# Design review: a nanobody against a Sphaerobacter response regulator receiver protein

The target is a response regulator receiver protein from Sphaerobacter, possibly one domain of the full protein.

Target sequence: MQYSHAMKDVAMQFVLLDPNPDSAAEVRYVLSEAGHDVALATTIDEACRAAVLTSPDAVLVSTTATQIDVRLLRDKLQQLNYTGPILRIEPGME

Starting nanobody: DVQLQASGGGSVQAGGSLRLSCVASQNISTSNAMGWYRQVPGSQRERVALIISSLSLYAGSVEGRFTISRDNAKNSIYLQMNNLKPEDSAVYYCRADLDRAYWGQGTQVTVSS

A model of the two together, with the target as the first chain:
């Protein structure tokens, strides 16, 4: 009967921008097993829509997403009043 | 309530390395986010690195130079900072995200050119 009862966990909300479905599924699985929610996105526009809909605690960008213009992502999120962090996922630490 | 104590700051020349440590007063589940933030006087505190379960997440400005890690047996997280630059100079804070945010006291990192 004991899971995380003593330290009332706060579920965090993430938007994960990762065009690769296999790596996206793995990251989402790890975060979901830890009790967090993840909205998936494969493009900058999808990530921006997800950020508006879910008000995430962080927007995550997969390091395998080498074609993603993080500067453009930041600018668009800022235009949408997103002030949270944009974080890169370190490869090989999963 | 949880107490966090950060240590390991100091002065180094550019290109040098430092390792920061943060010890929690009790065990914190790996499902909770823990991390490192830094602040330069007059600016807002910025997120540097975050560790949740098996995932390590980094601000773009430190990616490839900094490594966050966790030792559950010691209730500790660490920040290995390599190839330090003057712009990394700041007060570094550790944080745990549980029922609310818990912050450690800062540790000063000064990188001289």
């Amino acid at each position: 009967m004991q899971y995380s009862h003593a330290m009332k966990d706060v579920a965090m909300q993430f938007v994960l921008l990762d065009p690769n479905p296999d790596s996206a599924a793995e990251v989402r699985y790890v975060l979901s097993e830890a009790g967090h929610d993840v909205a998936l996105a494969t493009t900058i526009d999808e990530a921006c829509r997800a950020a508006v809909l879910t008000s995430p605690d962080a927007v995550l960008v997969s390091t395998t997403a080498t074609q993603i213009d993080v500067r453009l992502l930041r600018d668009k999120l800022q235009q949408l009043n997103y002030t949270g962090p944009i974080l890169r996922i370190e490869p090989g630490m999963e | 309530d949880v107490q966090l104590q950060a240590s390991g700051g100091g002065s180094v020349q550019a290109g040098g390395s430092l390792r920061l440590s943060c010890v929690a007063s009790q065990n914190i589940s790996t499902s909770n986010a823990m991390g490192w933030y830094r602040q330069v006087p007059g600016s807002q505190r910025e997120r540097v690195a975050l560790i949740i379960s098996s995932l390590s997440l980094y601000a773009g400005s430190v990616e490839g130079r900094f490594t966050i890690s966790r030792d559950n047996a010691k209730n500790s997280i660490y920040l290995q900072m390599n190839n330090l630059k003057p712009e990394d100079s700041a007060v570094y804070y550790c944080r745990a995200d549980l029922d609310r945010a818990y912050w450690g006291q800062g540790t000063q990192v000064t990188v001289s050119s």

Every structure and every verdict below came from computer modelling; nothing was measured at the bench. Residues are numbered sequentially along each chain, not by an antibody scheme. "The template" means the best design at that point.

1. The first variant carried two changes in CDR2 of the starting nanobody, S54G and L57F. In the template, Ser54 packed against the target's Glu94, while Leu57 sat on the hydrophobic side chains of target Leu87 and Ile89. The pair was predicted to be strongly deleterious, so the template stayed as it was. The model could not place the altered nanobody with confidence, leaving no reliable new contacts to read. The bulkier, flat ring of Phe57 may have fitted poorly where leucine had packed, but Gly54 arrived with it and the two effects cannot be separated.

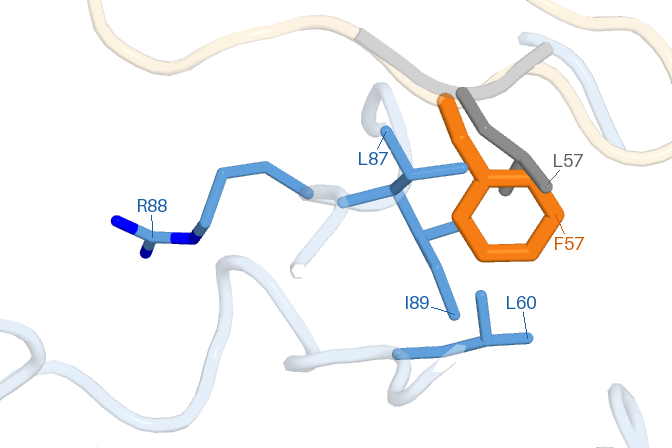
L57F in close-up, with the variant laid onto the earlier design's pose: old side chain gray, new one orange, and target residues Leu60, Leu87, Arg88 and Ile89 blue. Each close-up shows one of several predicted models, with close polar atoms joined by dashes; the description keeps to bonds found in a majority of the models.

2. The next variant changed two neighbors in CDR2, L57E and Y58K. Leu57 packed on target Leu87 and Ile89. Tyr58 paired backbone to backbone with target Arg88, and also packed on and hydrogen-bonded to target Glu90. In silico this double change underperformed the template by a wide margin and was dropped. No trustworthy binding pose came back. A likely contributor is the charged Glu57, which would have to sit against the greasy surface that leucine had covered; how much Lys58 added is unknown.

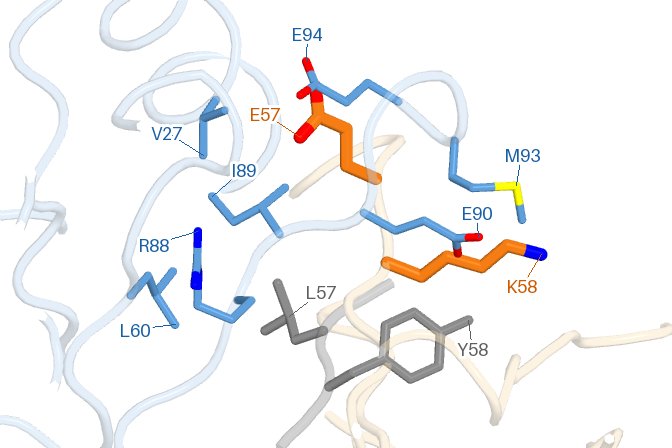
L57E and Y58K, with the variant laid onto the earlier design's pose, near target residues Val27, Leu60, Arg88, Ile89, Glu90, Met93 and Glu94.

3. L50P in CDR2 was then combined with D99S in CDR3. Leu50 packed on target Leu87, and Asp99 made a backbone-to-backbone hydrogen bond with target Lys8. Predicted affinity decreased sharply, and the template was kept. Once again the modelled complex was too uncertain to give usable contacts. Proline restricts the backbone, so L50P may have disturbed the shape of CDR2, but the pairing leaves the share of each change open.

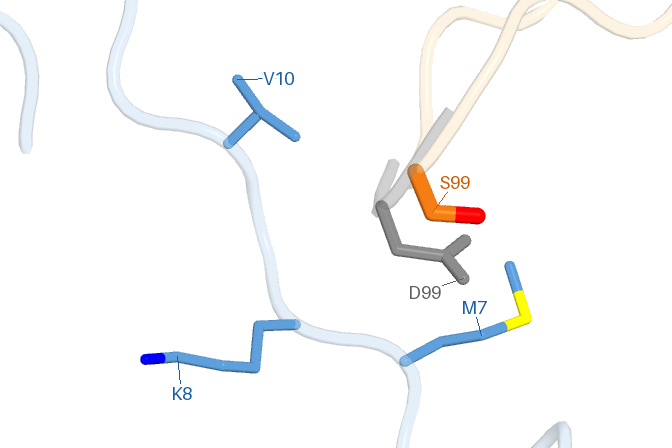
D99S in close-up, with target residues Met7, Lys8 and Val10.

4. A single change in CDR1 followed, S31R. Ser31 packed on target Ala34, and its backbone hydrogen-bonded to target His36. This variant was expected to enhance affinity, and it became the new template. Arg31 kept both of those contacts, while the backbone hydrogen bond between Asp99 and target Lys8 disappeared, so the listed contacts do not account for the gain. One plausible explanation is charge: arginine brings a positive group to a region where the target has the acidic residues Asp9 and Glu33, although no salt bridge was modelled.

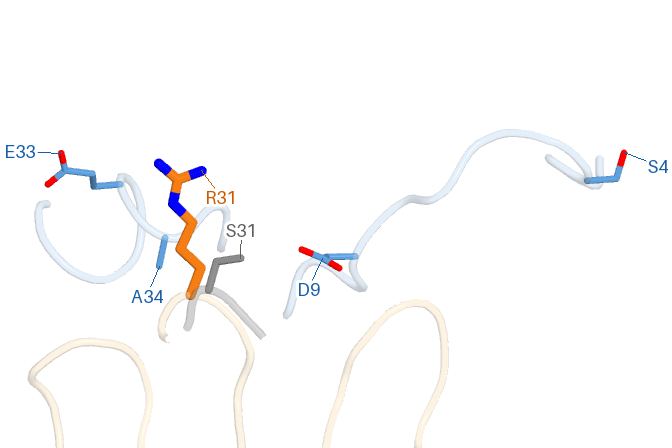
S31R in close-up, with target residues Ser4, Asp9, Glu33 and Ala34.

5. With Arg31 in place, the next change was S53D in CDR2. Ser53 lay at the edge of the contact area, only grazing target Val30 and Ala34. The aspartate was predicted to weaken binding greatly, and the template did not change. The model lost confidence in how the two proteins meet. Ser53 made little contact of its own, so the likelier problem is what was added: a negative charge facing two nonpolar residues.

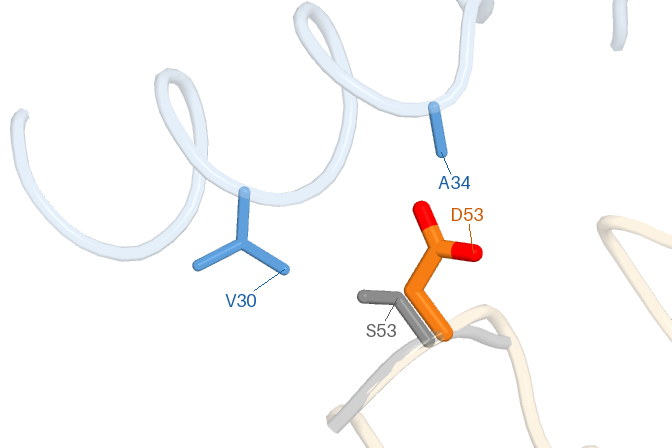
S53D, with the variant laid onto the earlier design's pose, beside target residues Val30 and Ala34.

6. The same position then received the opposite charge, S53R. The template's Ser53 still made only light contact with target Val30 and Ala34. This variant, too, was predicted to bind far more weakly, and Ser53 was retained. Its placement on the target was not dependable either. Arginine and aspartate differ in sign and length but share a full charge, which suggests that a charged group is poorly suited to this nonpolar spot.

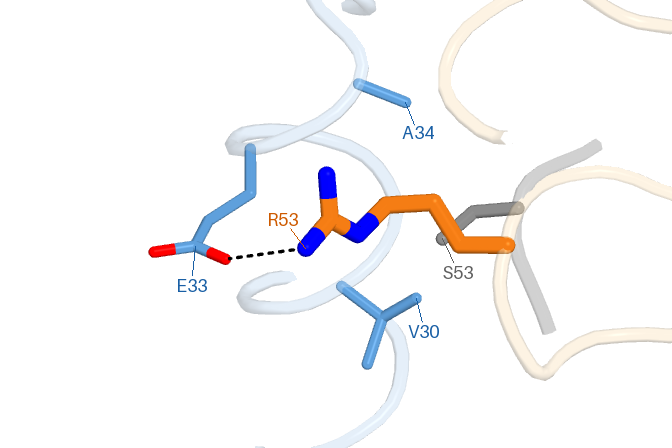
S53R in close-up, with target residues Val30, Glu33 and Ala34.

7. A third change at this position was S53A, which removes serine's hydroxyl and leaves a small, nonpolar side chain. The starting point was the same slight contact with target Val30 and Ala34. Here the prediction was beneficial, and Ala53 joined Arg31 in the template. Ala53 touched the same two residues just as lightly, while neighboring Ile52 gained packing on target His36. The likely reason is that a small nonpolar group suits these nonpolar neighbors better than a polar one.

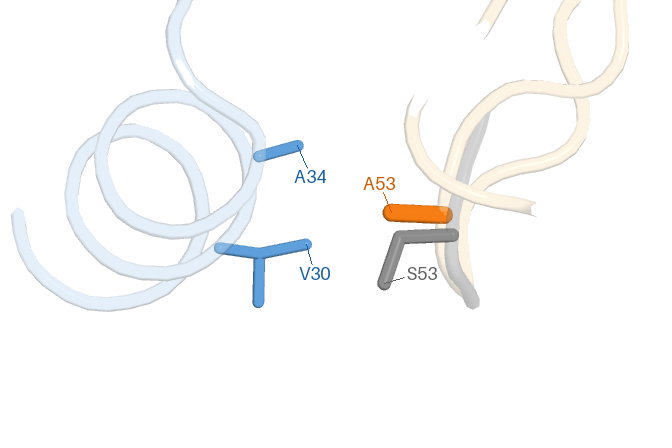
S53A in close-up, with target residues Val30 and Ala34.

8. Attention moved along CDR2 to L55K. Leu55 packed on Val30 and Leu31, both in a helix of the target. The lysine variant underperformed heavily in silico, so Leu55 stayed in the template. No confident arrangement of the complex emerged. Lysine is long enough to reach the area, but its charged end probably pays a penalty for leaving water to sit among nonpolar side chains.

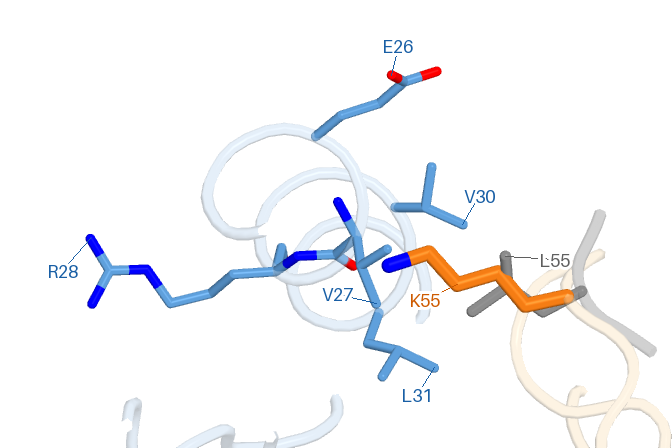
L55K, with the variant laid onto the earlier design's pose, near target residues Glu26, Val27, Arg28, Val30 and Leu31.

9. At the same position, L55Y replaced leucine with a larger aromatic residue. Leu55's contacts were again target Val30 and Leu31. The tyrosine variant was predicted to bind more tightly and became the template. Tyr55 covered more of the target, packing on Val27, Val30, Leu31 and Ile89, and Ser54 gained a backbone-to-backbone hydrogen bond with target Gly92. There were costs: Ala33 no longer packed on target Met12, Leu50 left target Leu87, Tyr58 lost its hydrogen bond to target Glu90, and the nanobody's Glu63 came close to that same glutamate, like charge facing like. The broad ring's added nonpolar contact probably outweighed these losses.

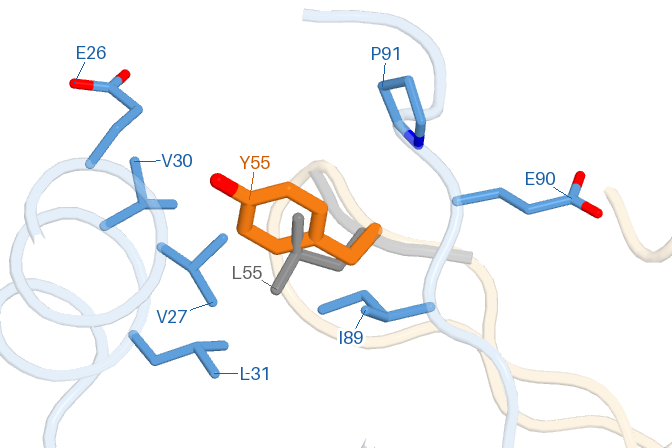
L55Y in close-up, with target residues Glu26, Val27, Val30, Leu31, Ile89, Glu90 and Pro91.

10. Two changes in different loops came next, S56L in CDR2 and L98R in CDR3. Ser56 was paired backbone to backbone with target Glu90, and Leu98 made the same kind of bond with target Val10. Together they outperformed the template in silico, and both were adopted. Both backbone bonds survived. Leu56 added packing on target Gly92, Leu57 now reached target Phe14, Asp97 packed on target Val10, and the close approach of Glu63 to target Glu90 was relieved. Extra nonpolar contact from Leu56 is a reasonable part of the explanation, but this variant does not show which of the two changes mattered more.

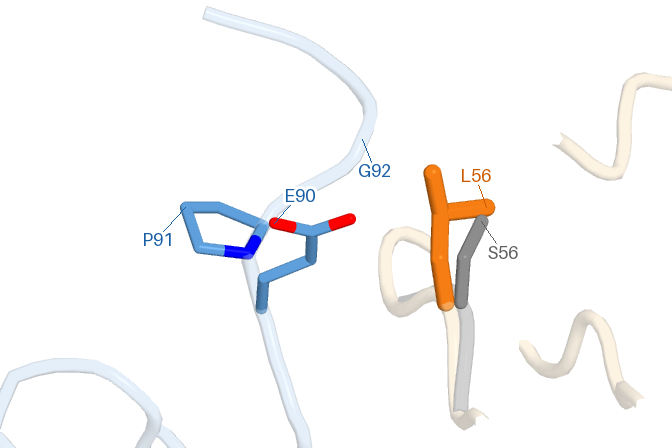
S56L in close-up, with target residues Glu90, Pro91 and Gly92.

11. The next variant put serine at two positions, L56S in CDR2 and D97S in CDR3. Leu56 held its backbone bond with target Glu90 and packed on target Gly92; Asp97 packed on target Val10. The pair was expected to reduce affinity severely, and the template was left intact. Ser56 kept the backbone bond but not the packing, Ser97 had no lasting contact with the target, and Leu57 drew away from target Phe14. Both new side chains are small and polar, so lost packing is the likely cause, with the blame undivided between them.

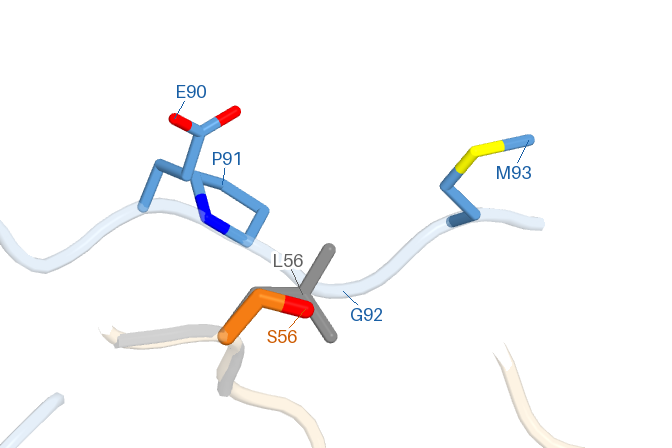
L56S in close-up, with target residues Glu90, Pro91, Gly92 and Met93.

12. Lysine was then placed at position 55 of the improved template, as Y55K. By this stage Tyr55 packed on target Val27, Val30, Leu31, Ile89 and Pro91. Predicted affinity fell by a large amount, and Tyr55 remained. The model gave no reliable pose for the lysine version. As with the replacement of leucine at this position, a charged side chain probably could not stand in for nonpolar packing on this patch.

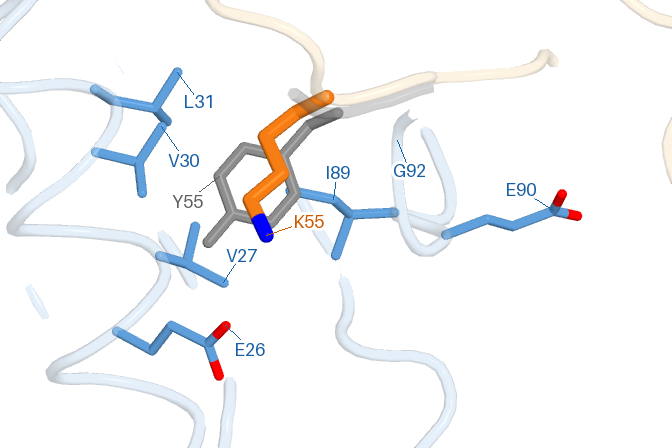
Y55K in close-up, with target residues Glu26, Val27, Val30, Leu31, Ile89, Glu90 and Gly92.

13. In CDR3, D99G was tried alone. Asp99 made only light contact with target Lys8, Asp9 and Val10. Despite that modest role, the change was predicted to be highly deleterious, and Asp99 was kept. Gly99 still brushed Asp9 and Val10 but no longer met Lys8. Elsewhere, Arg98 lost its backbone bond with target Val10 and Leu57 lost its packing on target Phe14. Removing a negative charge from beside the positively charged Lys8 may be part of the reason, though the size of the drop is hard to explain from such slight contacts.

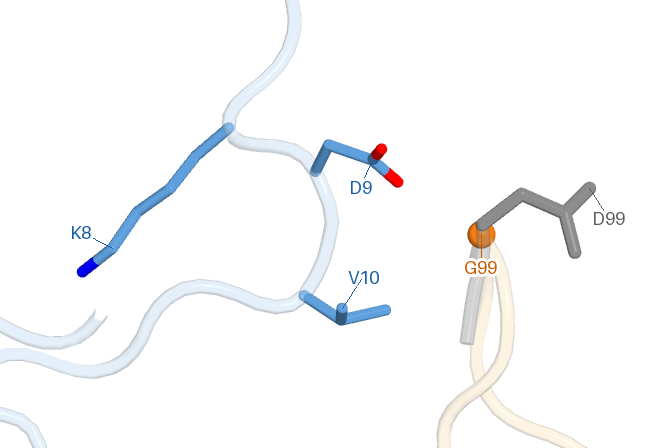
D99G in close-up, with target residues Lys8, Asp9 and Val10.

14. I52L in CDR2 was paired with R98D in CDR3. Ile52 packed on target Phe14, Leu31 and His36, while Arg98 was bonded through its backbone to target Val10. The variant was predicted to bind more weakly, a clear loss though not among the most severe, and the template stood. Leu52 kept all its partners and added target Met12. Asp98, however, lost the backbone bond and only skimmed Lys8, Asp9 and Val10, and Leu57 again parted from target Phe14. Placing a negative charge near the target's own Asp9 may have hurt, but the effect of Leu52 was not isolated.

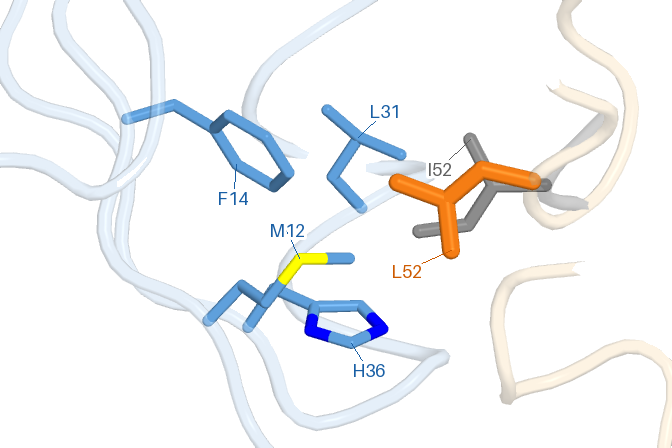
I52L in close-up, with target residues Met12, Phe14, Leu31 and His36.

15. L57V shortened a single CDR2 side chain. Leu57 now packed on target Phe14, Leu60, Leu87 and Ile89. This variant was predicted to bind much more weakly, and leucine was retained. Val57 held on to Leu87 and Ile89 but lost Phe14 and Leu60. Valine is nonpolar too, so the likely issue is size: it is too short to fill the space that leucine occupied.

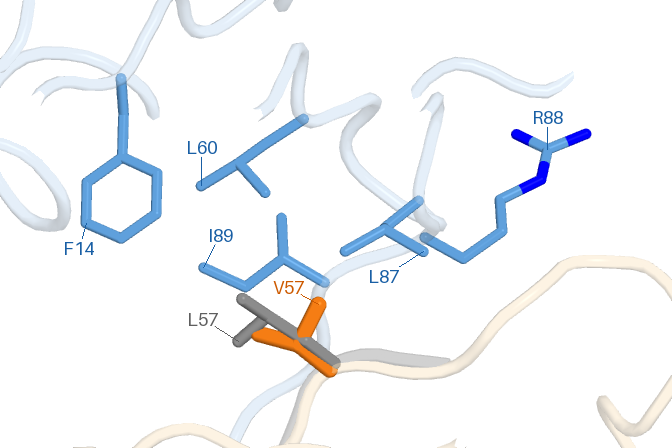
L57V in close-up, with target residues Phe14, Leu60, Leu87, Arg88 and Ile89.

16. R31I revisited CDR1. Arg31 packed on target Ala34, and its backbone hydrogen-bonded to target His36. The isoleucine variant was expected to reduce affinity substantially, so the template kept its arginine. Ile31 had no stable contact with the target, and two more distant interactions also went: Leu57 with target Phe14, and the backbone bond between Arg98 and target Val10. Loss of the positive charge near acidic Asp9 and Glu33 is a plausible cause, and it agrees with the earlier gain from serine to arginine.

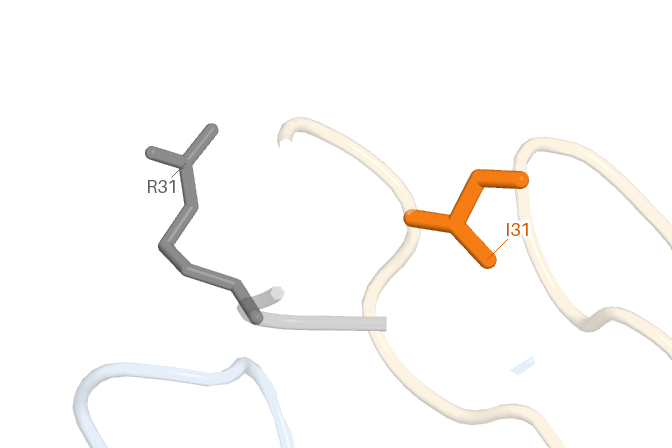
R31I in close-up, with the old binder laid onto the new pose; no target residue is close enough to be drawn.

The best design overall was the one reached with S56L and L98R, which also carried S31R, S53A and L55Y. It was predicted to bind far more tightly than the starting nanobody, with a confidently modelled interface.

Final nanobody: DVQLQASGGGSVQAGGSLRLSCVASQNISTRNAMGWYRQVPGSQRERVALIIASYLLYAGSVEGRFTISRDNAKNSIYLQMNNLKPEDSAVYYCRADRDRAYWGQGTQVTVSS

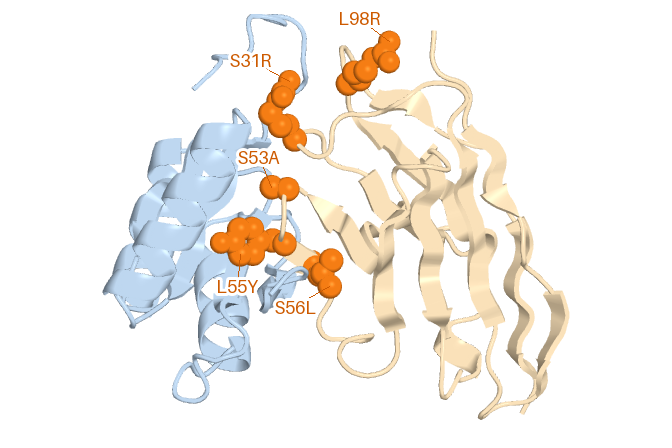
The whole final complex, with the target pale blue, the nanobody pale orange, and the side chains that differ from the start shown as orange spheres.

What this target wants, as far as the predictions go, is a nonpolar CDR2 supported by well-placed charges around it. Position 55 favors a large aromatic side chain: tyrosine spreads over target Val27, Val30, Leu31, Ile89 and Pro91, and lysine failed there against both leucine and tyrosine. Position 57 favors leucine, which fills the space between target Phe14, Leu60, Leu87 and Ile89. Valine alone was too little, while phenylalanine and glutamate failed only in company with other changes. Position 53 favors a small, uncharged residue, with alanine ahead of serine and both charges strongly disfavored.

Around that center, the predictions favor arginine at position 31, where serine and isoleucine both ranked lower, and aspartate at position 99, near target Lys8. Leucine at 56, aspartate at 97 and arginine at 98 belong to the best design, but they were tested only in pairs, so their separate value is unsettled. The same caution applies to avoiding proline at 50 and to preferring isoleucine over leucine at 52. At the rim, Arg47 packs on target Pro85 and Glu63 forms a salt bridge with target Arg88; neither was varied, so keeping them is prudent rather than proven. Above all, the predictions warn against putting charge into the nonpolar patch and against trimming the side chains that fill it.